**Computed effects of mutations in a 67-residue minibinder against a reductive aminase-like C-terminal domain**

The target is the NADPH-dependent reductive aminase-like C-terminal domain-containing protein from Actinomycetes, and the sequence used here may be one domain of it.
Target sequence: MIGTPSAFVFYSGSPAVVDDHRDVLAVPARIHYVGEDPGHAALYDAALLSGMYGMLAGVTHAFALLRAEDIDPTTFAPLLVDWITTTTGSAHDLAHRLTTGDYTTNVTSNLGMQAAGIPTFVDTAKSQGVDPRLLMPYFDLMAQRAASGKSQEDTAGLVDDLRQSG
Starting binder sequence: SQLEEAKQIMQEINKVDLGSKEALELADKLEALAEKIIEDNEDNMNQETKFVLIQIMFVISVVLSNQ

A model of the two together, with the target as the first chain:
């Protein structure tokens, strides 16, 4: 898959070695230097693929909701793609909040609001005969944090809830 | 601006009971504002405006489902 627009090649290690070969390394794919820790290249690959599979899980659920209605999936796909593409920019805000530790300032749709919406999604899946298993772990995480006194927060704090003590 | 006004209304909705008459009145204002935003930007809507409209649609749907 080298040379495709969506191919990423990650490098880690000495910045001097990477800088010396940057022009050659950039030709076959989009190339990102990720630091001196040699394990970080593999970690970055896994994190990006995890984000991709999370997105594909949502896509799978969305098409499942429509399956019983004989809706043409090729008509729906552009709408879903536009929706997902538009909302991916929220990852930048999440990253900023993780950096500053500020989960509460200027939140437009807080955890309390989003958790209040969960029953609609679960009821819709039930009505359409769809097992909501791909979304329920995320919904449960939102509901748990909202109920813990953090309903006014952004979703960024869910990242902290996924961390295990260790 | 219209986007800042929409964000302020959504922040106000965060502060009230979603089943309340206040929440419904704020959702009605938000819906009217969304219609104006769509009309004013129909031919050249940028990504920020699209994202705010998605947030608006979600918030309105949650408020209505709690009435």
């Amino acid at each position: 898959m080298i040379g495709t627009p969506s191919a990423f090649v990650f490098y880690s290690g000495s910045p001097a070695v990477v800088d010396d070969h940057r022009d050659v390394l950039a030709v076959p794919a989009r190339i990102h230097y990720v630091g001196e820790d040699p394990g970080h290249a593999a970690l970055y690959d896994a994190a990006l693929l995890s984000g991709m599979y999370g997105m594909l899980a949502g896509v799978t659920h969305a098409f499942a909701l429509l399956r019983a209605e004989d809706i043409d999936p090729t008509t729906f796909a552009p709408l879903l793609v536009d929706w997902i593409t538009t909302t991916t920019g929220s990852a930048h805000d999440l990253a900023h909040r993780l950096t500053t530790g500020d989960y509460t300032t200027n939140v437009t749709s807080n955890l309390g609001m989003q958790a209040a919406g969960i029953p609609t999604f679960v009821d819709t899946a039930k009505s359409q005969g769809v097992d909501p298993r791909l979304l329920m772990p995320y919904f449960d995480l939102m509901a748990q944090r909202a109920a813990s006194g953090k309903s006014q927060e952004d979703t960024a704090g869910l990242v902290d809830d996924l961390r295990q003590s260790g | 601006s219209q986007l800042e006004e929409a964000k302020q209304i959504m922040q106000e909705i965060n502060k009230v009971d979603l089943g309340s008459k206040e929440a419904l009145e704020l959702a009605d204002k938000l819906e009217a504002l969304a219609e104006k935003i769509i009309e004013d930007n129909e031919d050249n809507m940028n990504q920020e405006t699209k994202f705010v409209l998605i947030q608006i649609m979600f918030v309105i749907s949650v408020v209505l489902s709690n009435q």

No binding experiment stands behind this account: both the structures and the effects of the mutations are computed by a prediction model.

The site on the target combines helical surface with one loop. The helical residues include Asp82, Trp83, Thr85, Thr86, Thr87 and Ser90 in one stretch, and Met113, Gln114, Ala116, Gly117, Thr120 and Phe121 in another. The loop runs from Asn106 to Asn110. The binder meets this surface with its helices 1 and 3 and a loop residue, Leu18. In the starting model, Lys7 and Met10 of helix 1 lie against Thr108, while the side chain of Asn14 hydrogen-bonds to the backbone of Val107 and Thr108 and also touches Asn110. From helix 3, Lys50, Phe51, Ile54 and Met57 cover the Trp83 to Ser90 stretch, Gln55 hydrogen-bonds to Thr108, and Phe58, Val59 and Val62 sit over Met113 and its neighbours, as Leu18 also does.

Step 1 tests p.Gln11Phe + p.Phe51Glu, one mutation in each contacting helix. The pair scores about level with the starting design, which remains the current lead. Gln11 makes only marginal contact with Asn106, Val107 and Thr108, whereas Phe11 rests firmly against all three. Phe51 covers Thr86, Thr87 and Ser90, and Glu51 keeps only Thr86. Nearby, binder Gln47 gains a hydrogen bond to the backbone of Thr86, while Asn14 loses its contact with Asn110. The larger hydrophobic surface at position 11 may offset what is lost at position 51, but the pair cannot separate the two effects.

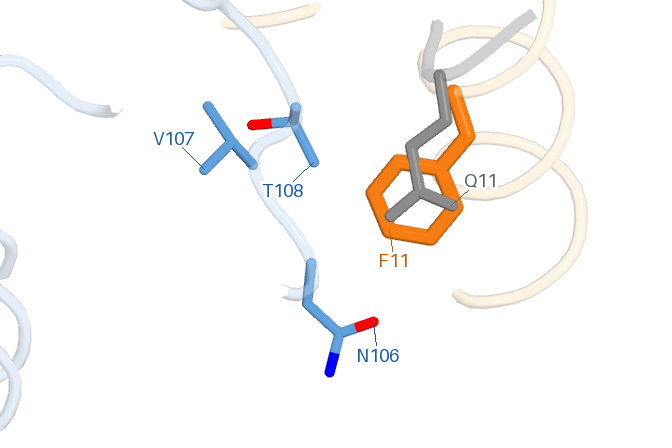
Close-up of p.Gln11Phe with target residues Asn106, Val107 and Thr108; the old side chain is gray, the new one orange and the target blue. In every panel, a dashed line is a polar contact in that particular model; some don't hold up in repeat predictions, and the text doesn't count them.

Step 2 changes a single helix 1 residue, p.Asn14Asp. The mutation is predicted to destabilize the complex, and the starting design stays in the lead. Asn14 hydrogen-bonds through its side chain to the backbone of Val107 and Thr108 and lies against Asn110. For Asp14 the model gives no reliable placement, so its new contacts cannot be described. Asp is nearly the same size as Asn but replaces a neutral amide with a negative charge, which probably suits this stretch of loop backbone less well.

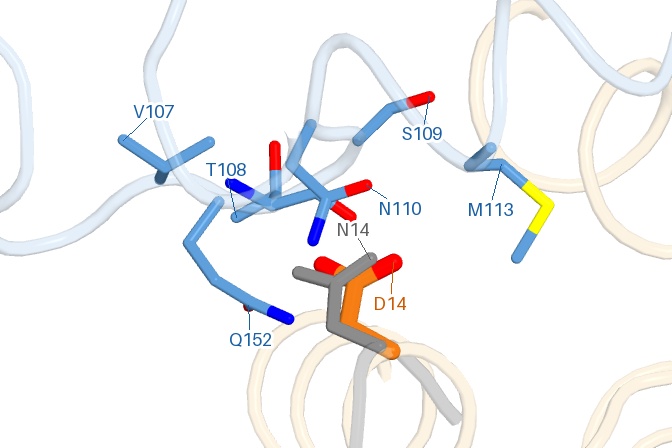
Close-up of p.Asn14Asp near target residues Val107, Thr108, Asn110 and Met113.

Step 3 moves to helix 3 with p.Phe51Asp + p.Ile54Phe. The double mutant is a poorer predicted binder than the current lead, which is kept. Before the change, Phe51 covers Thr86, Thr87 and Ser90, and Ile54 fits against Trp83, Thr86 and Thr87. Neither new side chain is placed with confidence. Asp51 is small and charged where Phe offers a broad hydrophobic face, a plausible source of loss, though the added bulk of Phe54 could contribute as much.

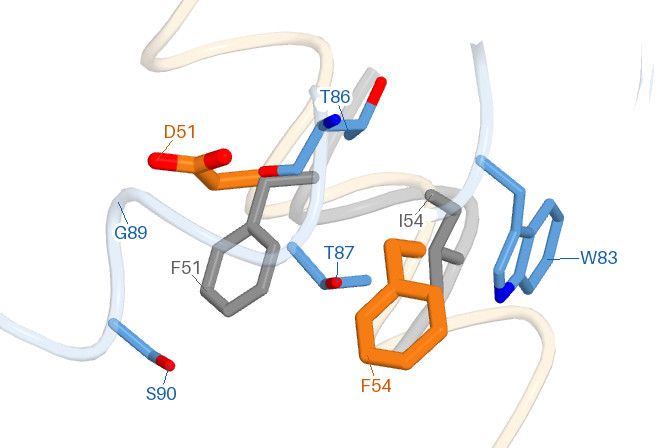
Close-up of p.Phe51Asp and p.Ile54Phe with target residues Trp83, Thr86, Thr87 and Ser90.

Step 4 combines p.Ile54Met + p.Asn66Phe, the second lying near the end of helix 3. The modelled interaction is essentially unchanged, and the starting design still leads. Met54 retains Trp83 and Thr86 but gives up Thr87. Asn66 only grazes Ala116, and Phe66 covers it properly. Elsewhere, Asn14 loses its hydrogen bond to the backbone of Val107, and Phe51 loses Thr86. The extra hydrophobic contact at Ala116 perhaps balances these small losses.

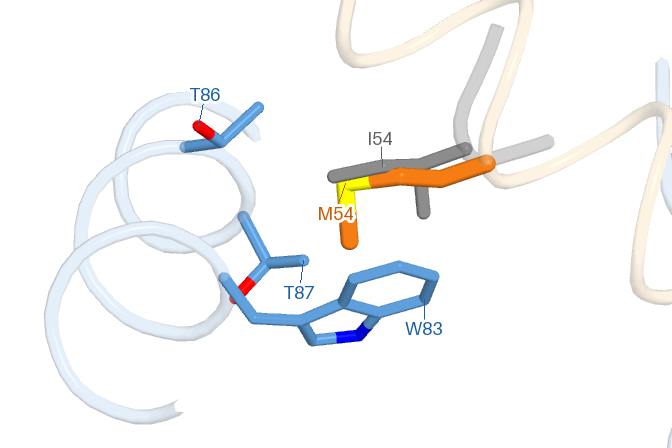
Close-up of p.Ile54Met with target residues Trp83, Thr86 and Thr87.

Step 5 pairs p.Phe58Arg + p.Asn66Leu, again in helix 3. Neither gain nor loss is predicted, so the lead does not change. Phe58 nestles among Met113, Gln114 and Phe121. Arg58 leaves Met113 and Phe121 but keeps Gln114, now with a hydrogen bond as well. Leu66 makes the same marginal contact with Ala116 as Asn66 does. Arg is long and polar, so its bond to the polar Gln114 may compensate for the hydrophobic contact that Phe provides.

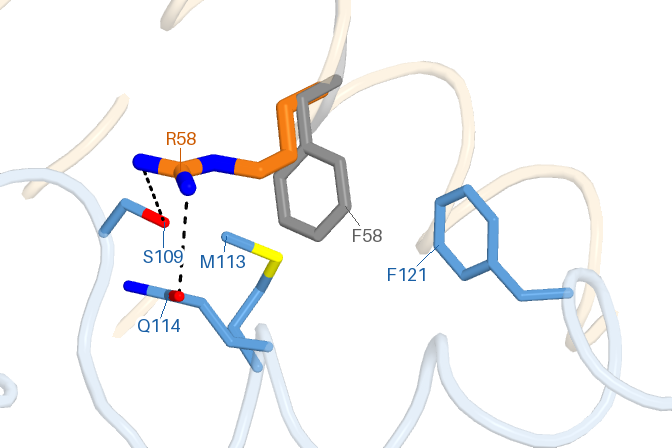
Close-up of p.Phe58Arg with target residues Met113, Gln114 and Phe121.

Step 6 introduces p.Ile13Ala + p.Gln55Glu, in helix 1 and helix 3. The combination is a better predicted binder than the starting design and becomes the current lead. Both mutations are carried forward. The contacts say little about why: Ala13 stays at the fringe of Met113, just as Ile13 does, and Glu55 preserves the hydrogen bond to Thr108 that Gln55 makes. The one recorded gain is a hydrogen bond from the Asn14 side chain to the backbone of Asn110. The smaller residue at position 13 may leave helix 1 freer to settle, but which mutation matters more is unresolved.

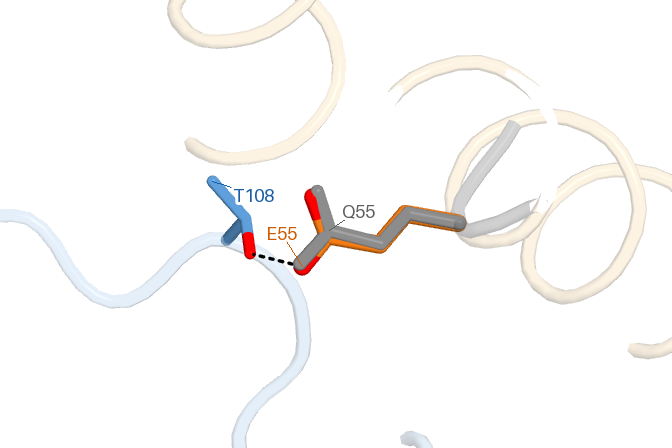
Close-up of p.Gln55Glu with target residue Thr108.

Step 7 places a charge in the binder's loop and reverses one in helix 3, with p.Leu18Glu + p.Glu55Lys. Against the new lead the modelled interaction gets weaker, and neither mutation is kept. Glu18 still reaches Met113 and adds Ala116, while Lys55 maintains the hydrogen bond to Thr108. The contact list therefore does not account for the drop. One possibility is that a charged group is poorly matched to the hydrophobic Met113 and Ala116, where Leu is at ease.

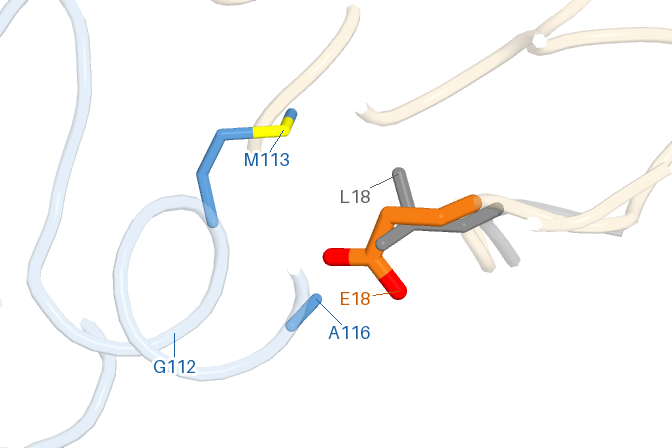
Close-up of p.Leu18Glu with target residues Met113 and Ala116.

Step 8 enlarges two helix 3 positions through p.Lys50Tyr + p.Val59Phe. This pair scores far below the current lead, which stays in place. In the lead, Lys50 forms a salt bridge with Asp82 and Val59 rests on Met113. Neither Tyr50 nor Phe59 has a dependable position in the model. Tyr carries no positive charge with which to pair with Asp82, so losing the salt bridge is a likely part of the damage. The share due to Phe59 is not separable here.

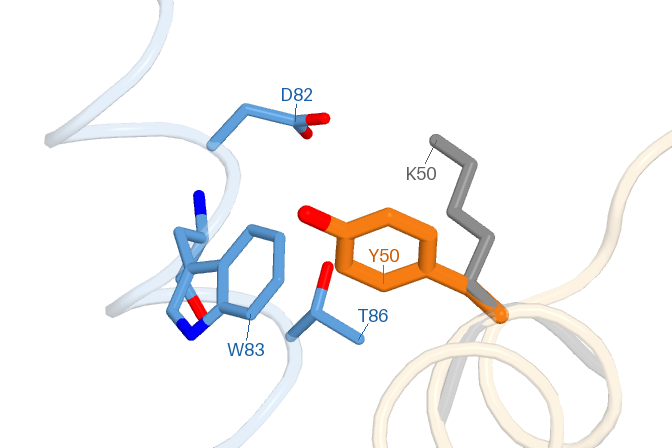
Close-up of p.Lys50Tyr, laid onto the earlier design's pose, with target residues Asp82, Trp83 and Thr86.

Step 9 returns to helix 1 with two branched side chains, p.Met10Ile + p.Ala13Val. The predicted effect is to destabilize the complex, and the lead from step 6 continues. Ile10 still lies against Thr108, and Val13 touches Met113 more fully than Ala13 does. New hydrogen bonds also appear, from Gln11 to the backbone of Val107 and from Glu55 to the backbone of Ser109. Asn14, however, exchanges its bonds to the backbone of Val107 and Asn110 for one to Thr108. The shifted Asn14 may explain the result, since the added contacts clearly do not.

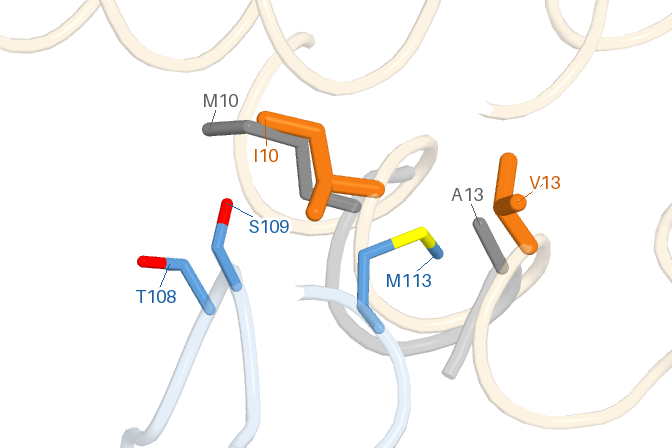
Close-up of p.Met10Ile and p.Ala13Val with target residues Thr108 and Met113.

Step 10 tries p.Gln11Met alone. It is predicted to stabilize the complex and is carried forward in a new current lead. Position 11 faces Asn106 at the start of the target loop, and both Gln11 and Met11 lie against that residue. The only listed change is a loss, as Met57 no longer touches Trp83. The contacts thus leave the improvement largely unexplained. Met is of similar length to Gln but less polar, so it may pay a smaller cost for being buried beside the loop.

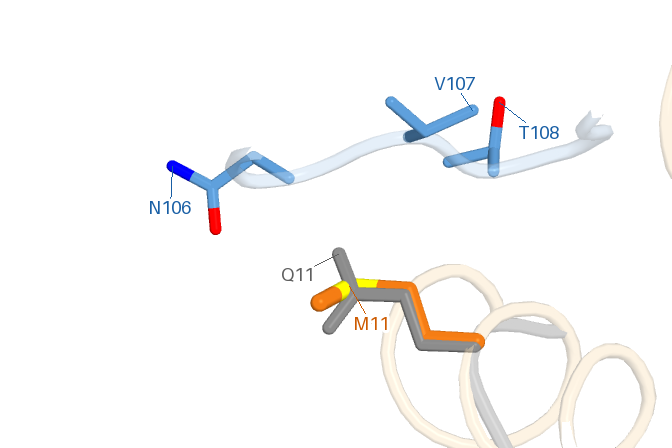
Close-up of p.Gln11Met with target residues Asn106, Val107 and Thr108.

Step 11 trims two helix 3 side chains, p.Gln47Gly + p.Ile54Val. The double mutant scores below the current lead and is set aside. Gly47 remains as marginal to Thr86 as Gln47 is. Val54 holds on to Trp83 and Thr87 but loses Thr86. Val is one carbon shorter than Ile, which fits the smaller contact. Gly can also loosen a helix, so the loss may not belong to position 54 alone.

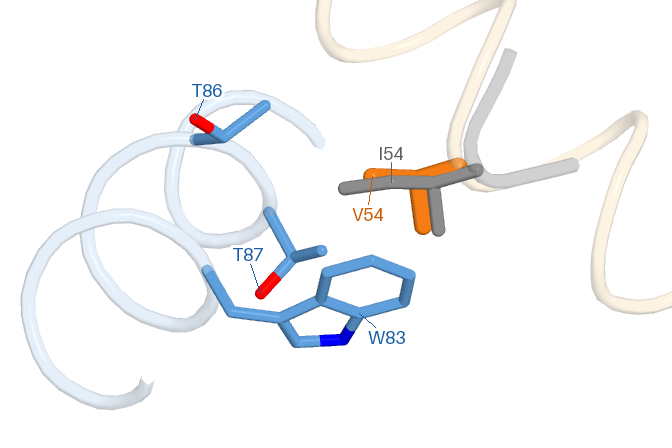
Close-up of p.Ile54Val with target residues Trp83, Thr86 and Thr87.

Step 12 tests p.Gln47Leu + p.Val59Phe, which brings Phe back to position 59 with a different partner. The pair is expected to hurt binding badly, and the lead is unchanged. Leu47 contacts Thr86 no better than Gln47, and Phe59 still meets Met113. Several contacts are even gained: Met11 to Thr108, Met57 to Trp83, and a hydrogen bond from Ser65 to Thr120. Asn14 loses its bond to the backbone of Asn110. Phe is much bulkier than Val, and crowding near Met113 is a reasonable inference, although both tests of Phe59 include a second mutation.

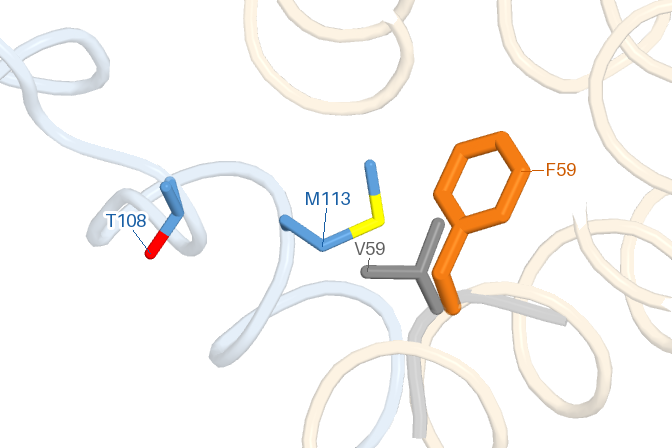
Close-up of p.Val59Phe with target residues Thr108 and Met113.

Step 13 replaces two aromatic residues of helix 3 with aliphatic ones, p.Phe51Ile + p.Phe58Leu. The result is a much poorer predicted binder, and the current lead holds. Phe51 touches Thr87 in this lead, whereas Ile51 touches Thr86. Phe58 spans Met113, Gln114 and Phe121, and Leu58 keeps only Gln114. New contacts from Gln47, Lys50 and Met57 to Thr86 and Trp83 do not rescue the design. Leu and Ile lack the broad ring of Phe, which may leave the surface near Met113 and Phe121 less well covered.

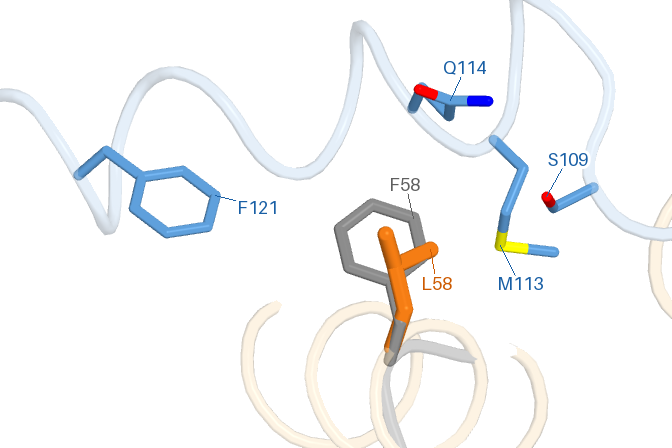
Close-up of p.Phe58Leu with target residues Met113, Gln114 and Phe121.

Step 14 makes two polar substitutions in helix 3, p.Met57Lys + p.Asn66Gln. Together they are expected to help, and the design carrying both becomes the current lead. Met57 has no steady partner on the target in the preceding lead, while Lys57 lies along Trp83. Asn66 only skims Ala116, and the longer Gln66 hydrogen-bonds to its backbone. The extra reach of Gln plausibly makes that bond possible. Each mutation adds a contact, so the gain cannot be assigned to either one.

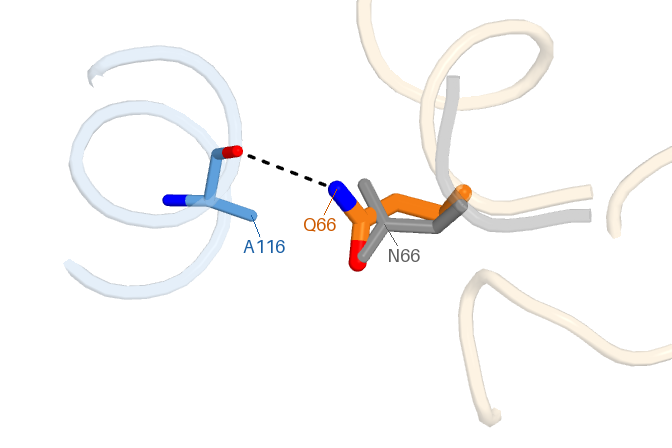
Close-up of p.Asn66Gln with target residue Ala116.

Step 15 revisits helix 1 with p.Asn14Val on its own. The modelled interaction becomes far weaker, and the lead stands. Asn14 bonds to the backbone of Val107 and Asn110 and also lies against Asn110. Val14 touches Asn110 and Met113 but has no polar group for hydrogen bonding. Met11 gains Thr108, while Val62 loses Ala116 and Gly117. The missing hydrogen bonds are the likeliest cause, and added hydrophobic contact does not make up for them.

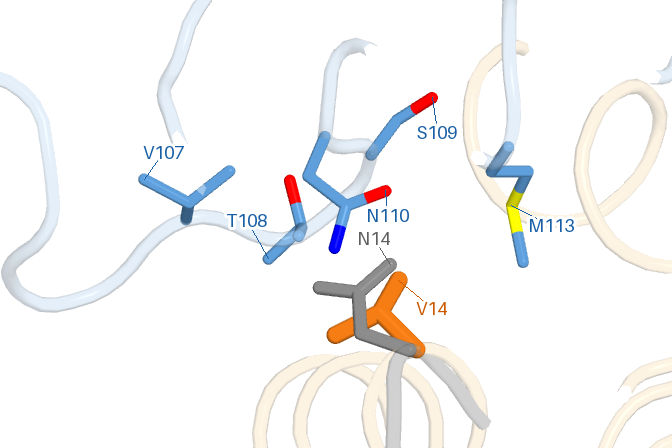
Close-up of p.Asn14Val with target residues Val107, Asn110 and Met113.

Step 16 puts an aromatic residue in each contacting helix, p.Asn14Tyr + p.Gln47Tyr. Compared with the current lead, this variant scores far lower and is not adopted. Tyr14 keeps the hydrogen bond to the backbone of Val107 and the contact with Asn110, but not the bond to the backbone of Asn110. Gln47 hydrogen-bonds to Thr86 in the lead, and Tyr47 merely brushes Thr85 and Thr86. Phe51 also loses Thr86. Tyr is considerably larger than either residue it replaces, so poor fit is a possible reason at both positions.

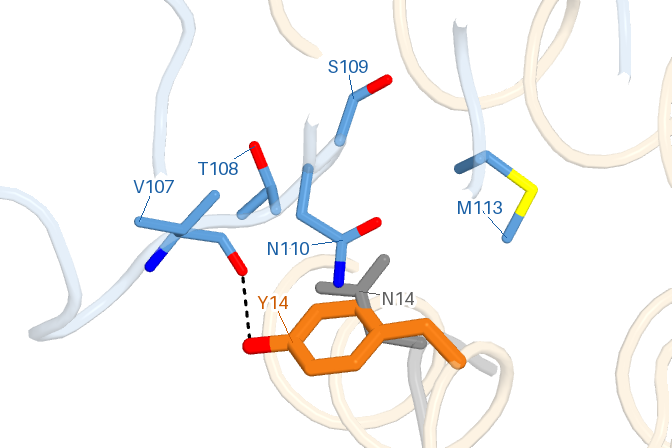
Close-up of p.Asn14Tyr with target residues Val107, Thr108 and Asn110.

Step 17 examines p.Phe51Val + p.Ser65Leu in helix 3. The complex is predicted to be strongly destabilized, and the lead from step 14 is retained. Phe51 covers Thr86, Thr87 and Ser90, but Val51 reaches only Thr86. Leu65 gains a firm contact with Thr120, which Ser65 barely meets. Val is too small to cover what Phe does, a probable contributor, though an unfavourable effect of Leu65 is not excluded.

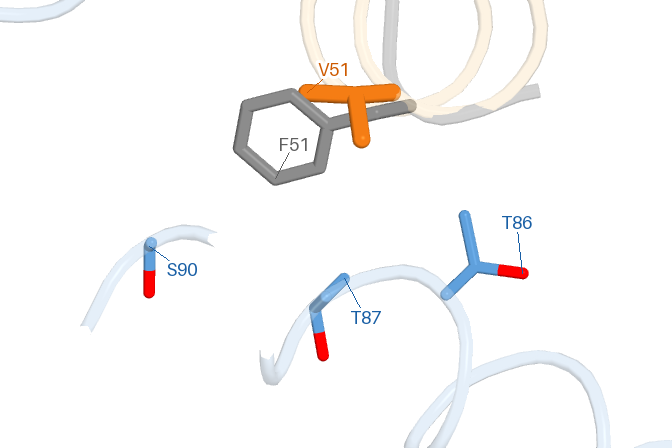
Close-up of p.Phe51Val with target residues Thr86, Thr87 and Ser90.

The best design overall is therefore the lead from step 14, which carries p.Gln11Met + p.Ile13Ala + p.Gln55Glu + p.Met57Lys + p.Asn66Gln and scores far above the starting design.
Final binder sequence: SQLEEAKQIMMEANKVDLGSKEALELADKLEALAEKIIEDNEDNMNQETKFVLIEIKFVISVVLSQQ

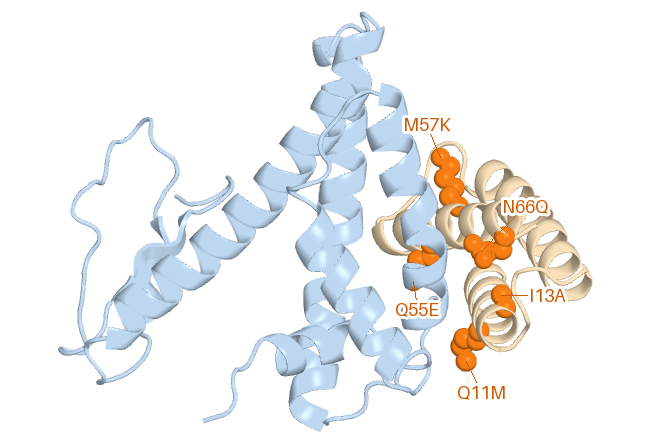
The whole final complex, with the target in pale blue, the binder in pale orange and the side chains that differ from the start as orange spheres.

Taken together, the predictions favor a binder that treats this site as three neighbouring surfaces. The loop from Asn106 to Asn110 wants a polar side chain that can hydrogen-bond to its backbone. Asn14 fills that role, and Asp, Val and Tyr all score lower, the Tyr variant with a second mutation present. Beside it, Met11 is favored over Gln, the clearest single improvement because it is tested alone. Glu55 bonds to Thr108, but so do Gln and Lys, so its advantage is tentative.

The Asp82 to Ser90 stretch appears to want a positive charge at position 50, a broad aromatic at 51 and a medium-sized aliphatic at 54. Lys50 pairs with Asp82, and Phe51 spans Thr86, Thr87 and Ser90. Small or branched replacements at 51 occur only in losing pairs, although Glu51 is tolerated alongside Phe11. Ile54 fits Trp83 and the threonines; Met is tolerated in a pair, while Val and Phe appear in weaker ones. Lys57 against Trp83 looks favorable, with its benefit shared with Gln66.

Around Met113, Ala116 and Phe121, the predictions favor hydrophobic side chains of moderate size, with Leu18, Val59 and Val62 in place. Phe58 covers the area well, and Arg58 is tolerated where it can bond to Gln114, but Leu58 belongs to a much weaker pair. Gln66 adds a hydrogen bond to the backbone of Ala116. The main things to avoid are losing the Asn14 amide, removing the charge at position 50, and forcing Phe into position 59, the last two being inferred from paired mutations. More contacts alone are no guide, since several variants gain them and still score lower.